Mutating a minibinder against the HigB toxin

The target was the RelE-like HigB toxin of a gammaproteobacterial type II HigAB toxin-antitoxin system: MKVVATHRLAEAKEKFPASKTALDGWFRIMNFTDFPSELALRQSFAEMRNSGNEYWFLVPGTTLLLKAMINFKAQVAMVKDIRPGVL

The starting design was a 94-residue minibinder: QNIWQGIDADDPKKDLLGIQSYLKEKVGNVKVSKKEVLDFAEKVEKRLKKEPKTSDMVIVEFPLKNGDNLVVAFEGFPPSRKKLIIKFLKKLVQ

The two are predicted to dock like this:
Amino acid sequence: MKVVATHRLAEAKEKFPASKTALDGWFRIMNFTDFPSELALRQSFAEMRNSGNEYWFLVPGTTLLLKAMINFKAQVAMVKDIRPGVL
Amino acid sequence: QNIWQGIDADDPKKDLLGIQSYLKEKVGNVKVSKKEVLDFAEKVEKRLKKEPKTSDMVIVEFPLKNGDNLVVAFEGFPPSRKKLIIKFLKKLVQ
Repeated sequence: MKVVATHRLAEAKEKFPASKTALDGWFRIMNFTDFPSELALRQSFAEMRNSGNEYWFLVPGTTLLLKAMINFKAQVAMVKDIRPGVL
Repeated sequence: QNIWQGIDADDPKKDLLGIQSYLKEKVGNVKVSKKEVLDFAEKVEKRLKKEPKTSDMVIVEFPLKNGDNLVVAFEGFPPSRKKLIIKFLKKLVQ
């Protein structure tokens, strides 16, 4: 997919510097893999939830929830919010 | 070749500033000032408060003068606000 609104990722890496490597890992998987469906996403992300086009990822190895809007037809993931939380 | 950017109806000011900053870095001198972007973003934000958001994501391409292509994903905008932002972005990429 193409990850957009990446300034929110940059801000999260500044705010949570211990999570920088994990956030970069999430970006790398999302930005360089084609995910044709929700099922395909679940094969790469063990801890995720969705409601419609809203997706929540527990960023692996962190306490951070990443909210993204995902359009599979366009292969776009827009980062909306990154904050501490649980699924 | 394709420069992917996103504008979310929840925070169009931050996203528009990010696009302007990116274009200034990658394309050079951008004739639309930071103040003009902020004033436009405020106008958009005020109007969005009075209209329901949609769940649609729409992709629009803007050819750049350096031969690259700005590709913008719009999330949550009603059609009339997308048209307004598209017009502004056409000015921004000139």

The site on HigB combined a strand surface (K2, V4, M69, I70, N71, V76, M78, V79, K80) with helical residues H7, R8, E11 and A74 and loop residues A5 and N53. Nothing was measured, and all structures and outcomes here are computed predictions. Each step mutated the template, meaning the best design up to that point.

Step 1 was S55D/E75W. The binder's S55, in a loop, grazed target N53, and E75, on its third strand, lay against target M69 and M78. The pair ranked better and became the template. W75 kept both methionine contacts and reached target N53, I70 and N71, while D55 still only grazed N53 and binder W4, M57 and I59 lost some packing. An indole plausibly suited this methionine patch better than a carboxylate, although the mutations were not separated.

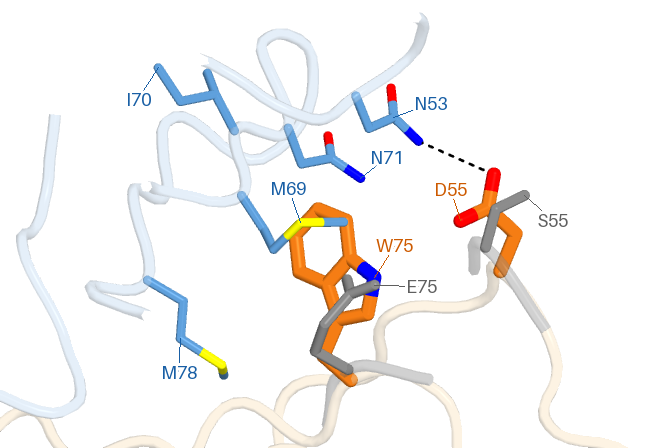
E75W and S55D with target N53, M69, I70, N71 and M78, showing old side chains in gray, new ones in orange and target residues in blue. Dashes in these pictures mark polar contacts in a single prediction; a bond that most other predictions lack is treated as absent in the text.

Step 2 introduced D8Y/G18Y/Q20Y. On the binder's first strand, D8 touched target M78 and formed a salt bridge with K80. In its first helix, G18 brushed target H7 and Q20 had no lasting contact. This variant was predicted to bind far more tightly, and all three mutations were kept. Y8 spread across target R8, M69, M78, V79 and K80 and hydrogen-bonded to the M78 backbone. Y18 rested on target H7, and Y20 stayed off the interface. Added aromatic packing may have helped, but this step could not say which tyrosine mattered.

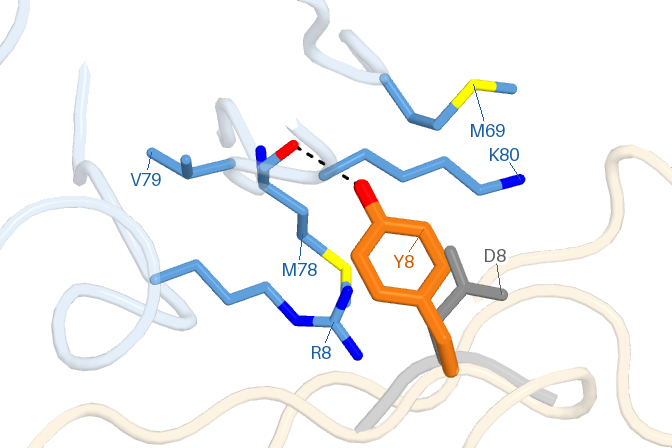
D8Y with target R8, M69, M78, V79 and K80.

Step 3 tried A41V in the binder's second helix, where the alanine did not engage HigB. It was predicted to be tolerated, with no gain, so the template stood. The valine made no contact either, which probably explains the indifference.

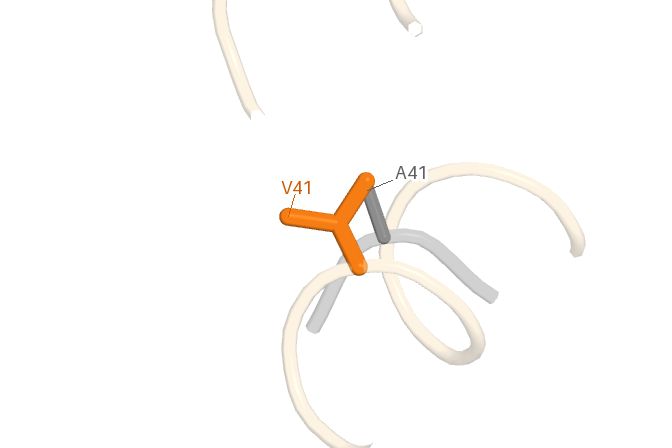
A41V, with no target residue close enough to draw.

Step 4 combined K53D/W75L. The binder's loop residue K53 had no regular partner, whereas W75 covered the patch around target M69. The variant ranked far worse and was dropped. Leucine held target M69 and M78 but lost N53, I70 and N71. The patch seemed to need a broad side chain as well as a hydrophobic one, though the charge reversal at binder position 53 could have contributed.

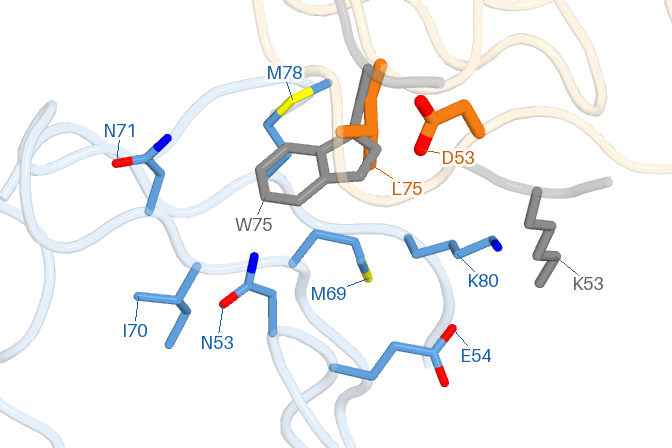
W75L and K53D with target N53, E54, M69, I70, N71, M78 and K80.

Step 5 made I7M on the binder's first strand, where isoleucine just reached target M78. The ranking hardly moved, and I7 stayed. Methionine made the same glancing contact, suggesting that its longer chain found little to bury.

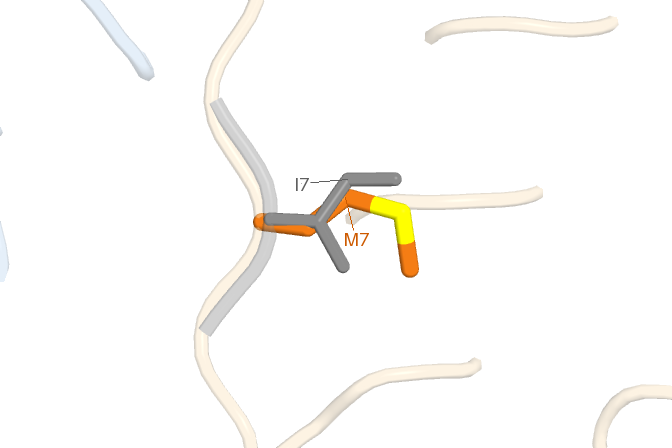
I7M, with no target residue close enough to draw.

Step 6 was the reversion Y8D, removing the ring that lay across target R8, M69 and M78 to K80. It was predicted to bind about as tightly as the template, which kept Y8. The aspartate touched target M78 and recovered the K80 salt bridge, perhaps offsetting the lost packing. For all its contacts, then, Y8 was probably not the main source of the gain in step 2.

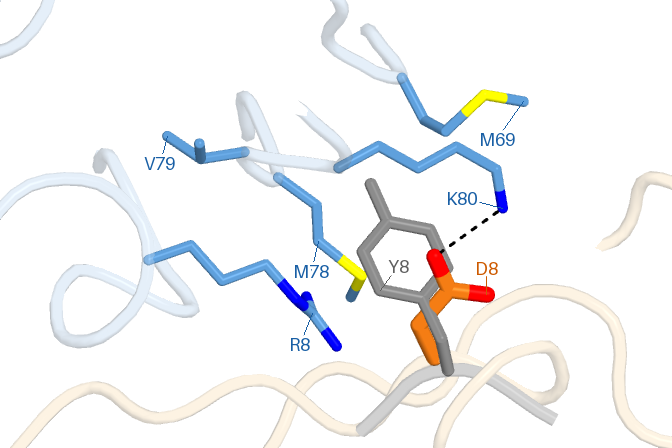
Y8D with target R8, M69, M78, V79 and K80.

Step 7 tested Y8D/Y18E/K53F. Binder Y8 sat over the target's M78 region, Y18 leaned on target H7, and K53 was free of the target. The combination ranked worse and was set aside. D8 again paired with target K80, E18 still touched target H7, and F53 found no partner. Since Y8D alone had been neutral, losing the ring against H7 was a plausible cause, but K53F could not be excluded.

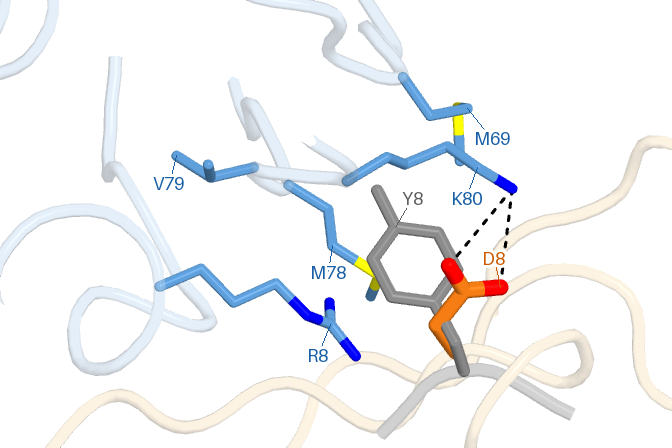
Y8D with target R8, M69, M78, V79 and K80.

Step 8 brought in Q5F/V58S. The binder's first-strand Q5 skimmed target V4 and A5, and its second-strand V58 had no persistent contact. Together the mutations were predicted to be advantageous, and both entered the template. F5 remained peripheral and S58 made no contact. Elsewhere, binder D11 gained a backbone hydrogen bond with target R8, while binder W4 and K14 lost some packing. These shifts did not clearly explain the gain.

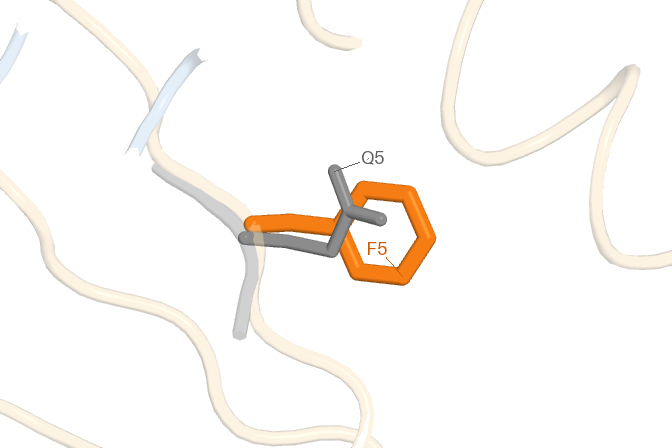
Q5F, with no target residue close enough to draw.

Step 9 was K14M/M57Y. In the binder's first helix, K14 formed a salt bridge with target E11 and lay against R8 despite their like charges. On its second strand, M57 contacted target N71 and V76. The variant ranked far worse and was discarded. It could not be placed reliably on HigB, so its contacts were unknown. Losing the salt bridge or forcing a rigid ring into the methionine's space might have been responsible.

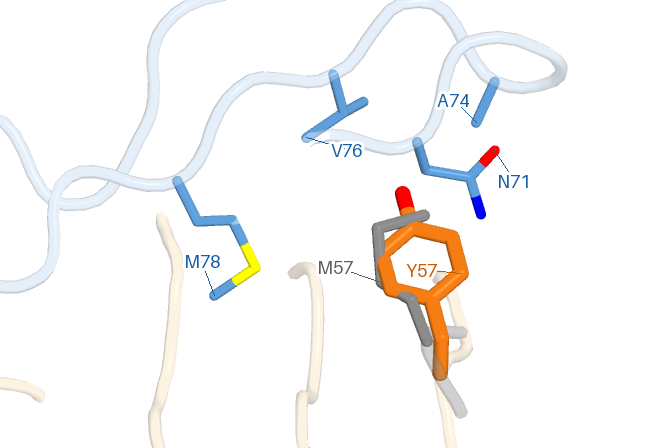
M57Y with target N71, A74, V76 and M78.

Step 10 applied Y8D/W75R to the two binder aromatics that shared target M69 and M78. The result was predicted to bind more weakly and was not kept. D8 paired with target K80 as before. R75 retained the methionine contacts, but lost target N53, I70 and N71 and put a positive charge near K80. With Y8D neutral on an earlier template, the arginine was the likelier cause.

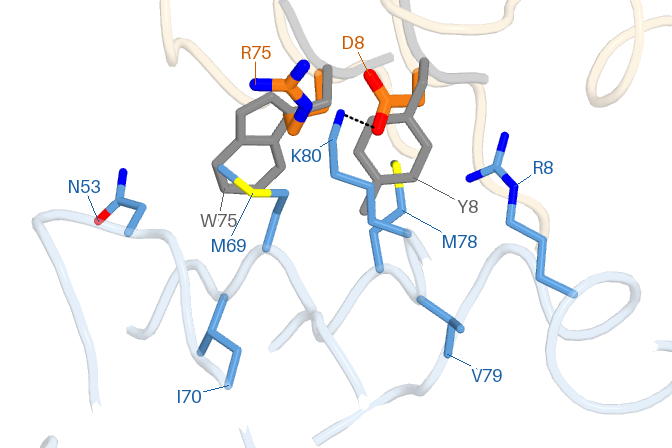
Y8D and W75R with target R8, N53, M69, I70, M78, V79 and K80.

Step 11 made L48A in the binder's second helix, at a leucine outside the interface. It ranked better and was carried forward. The alanine did not engage HigB either, so the contacts offered no explanation, though an effect on the binder's own fold was possible.

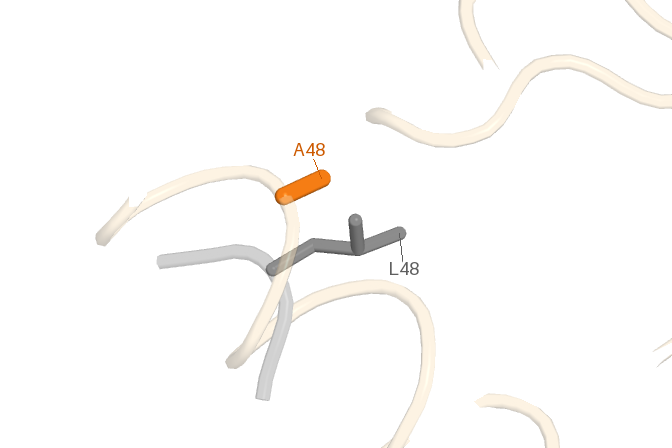
L48A, with no target residue close enough to draw.

Step 12 paired Y8V/D15W. Binder Y8 covered the area around target M78, and D15, in the first helix, hydrogen-bonded to target H7 and formed a salt bridge with R8. The pair was predicted to be severely damaging and was rejected. No dependable binding mode emerged. Tryptophan could not have replaced the charge pairing of D15, and valine offered neither tyrosine's reach nor aspartate's charge, so either mutation may have hurt.

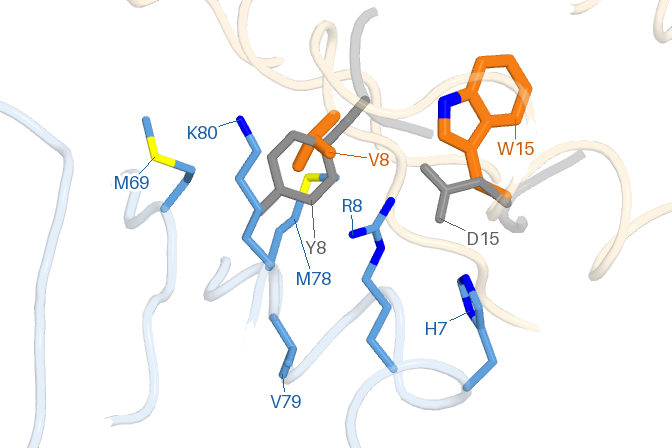
Y8V and D15W laid onto the template's pose, with target H7, R8, M69, M78, V79 and K80.

Step 13 tried G6S/I59M. The binder's first-strand G6 lightly touched target V4, A5, H7 and M78, and its second-strand I59 grazed target V76. This design ranked far worse, leaving the template unchanged. Its position on HigB was uncertain. A glycine with such close neighbours may leave no room for a side chain, although I59M was not tested alone.

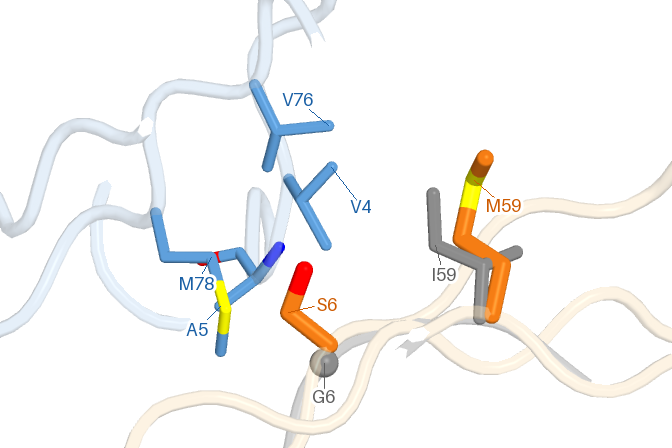
G6S and I59M laid onto the template's pose, with target V4, A5, V76 and M78.

Step 14 was D11T/I59V. The binder's loop residue D11 held target R8 through a salt bridge and a backbone hydrogen bond, while I59 sat at the edge of target V76. Binding was predicted to be weaker, and neither mutation was kept. T11 preserved the backbone bond but exchanged the salt bridge for a neutral hydrogen bond, and V59 fell out of contact. Target R8 probably favored a charged partner, though the shorter valine may have cost something too.

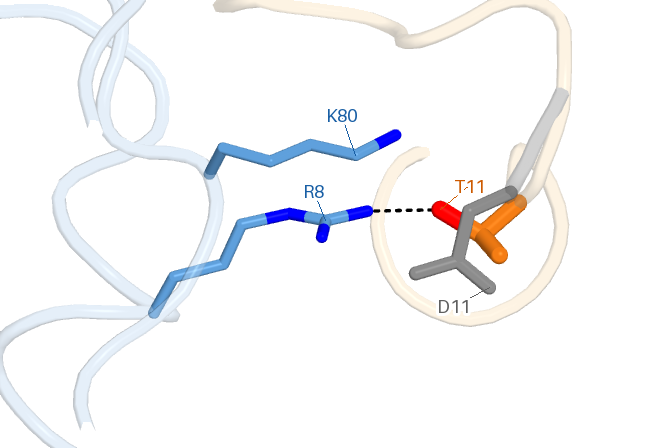
D11T with target R8 and K80.

Step 15 combined F5L/I7M/K14S. Binder F5 skimmed target V4 and A5, I7 skimmed target M78, and K14 engaged target R8 and E11. The variant was predicted to bind far more weakly and was dropped. L5 and M7 stayed marginal, and S14 hydrogen-bonded to target H7 in place of the lysine's contacts. Binder Y8 and D11 also lost contacts with target R8. As I7M had been tolerated earlier, suspicion fell on the missing E11 salt bridge, without clearing F5L.

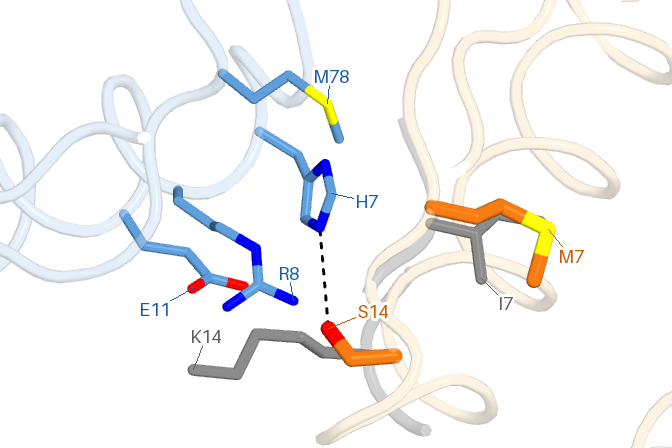
K14S and I7M with target H7, R8, E11 and M78.

Step 16 introduced G6M/M57N, at the binder glycine beside target V4, A5, H7 and M78 and the methionine against target N71 and V76. It ranked far worse and was not adopted. The modelled complex was too uncertain to read contacts from. Crowding at binder position 6 would fit step 13, and losing M57's packing would fit step 9, so both remained possible.

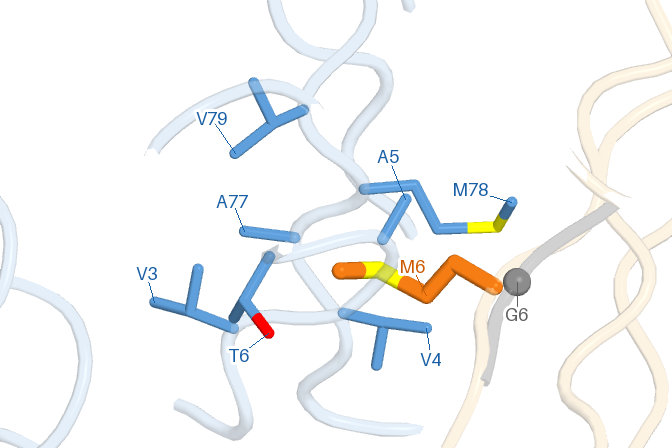
G6M laid onto the template's pose, with target V3, V4, A5, T6, A77, M78 and V79.

The best design was the template from step 11, carrying Q5F/D8Y/G18Y/Q20Y/L48A/S55D/V58S/E75W. It ranked far better than the start, and its interface was predicted with confidence.

Its sequence was: QNIWFGIYADDPKKDLLYIYSYLKEKVGNVKVSKKEVLDFAEKVEKRAKKEPKTDDMSIVEFPLKNGDNLVVAFWGFPPSRKKLIIKFLKKLVQ

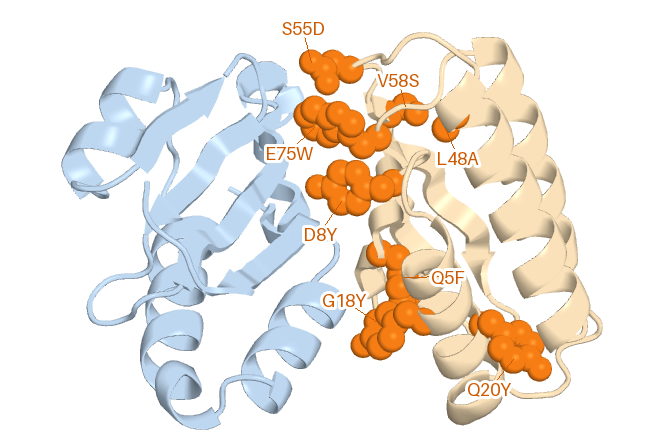
The final complex, with the target in pale blue, the binder in pale orange and side chains that differ from the start as orange spheres.

On the strand surface of HigB, the predictions favored broad, largely nonpolar side chains. The clearest case was tryptophan at binder position 75, covering target M69 and M78 and extending to N53, I70 and N71. Around it, binder W4 met target K2 and V4, M57 met target N71 and V76, and D55 ended up hydrogen-bonded to target N53. Binder position 8 accepted either a tyrosine for packing or an aspartate for target K80.

On the helical side, the predictions favored complementary charges: binder aspartates at 11 and 15 for target R8 and a lysine at 14 for target E11, along with a tyrosine at 18 against target H7. The neighbouring binder D10 paired with target K80. The changes to avoid were leucine or arginine at 75, loss of charge at 11, 14 or 15, a side chain at G6 and replacement of M57, although each was seen only alongside other mutations.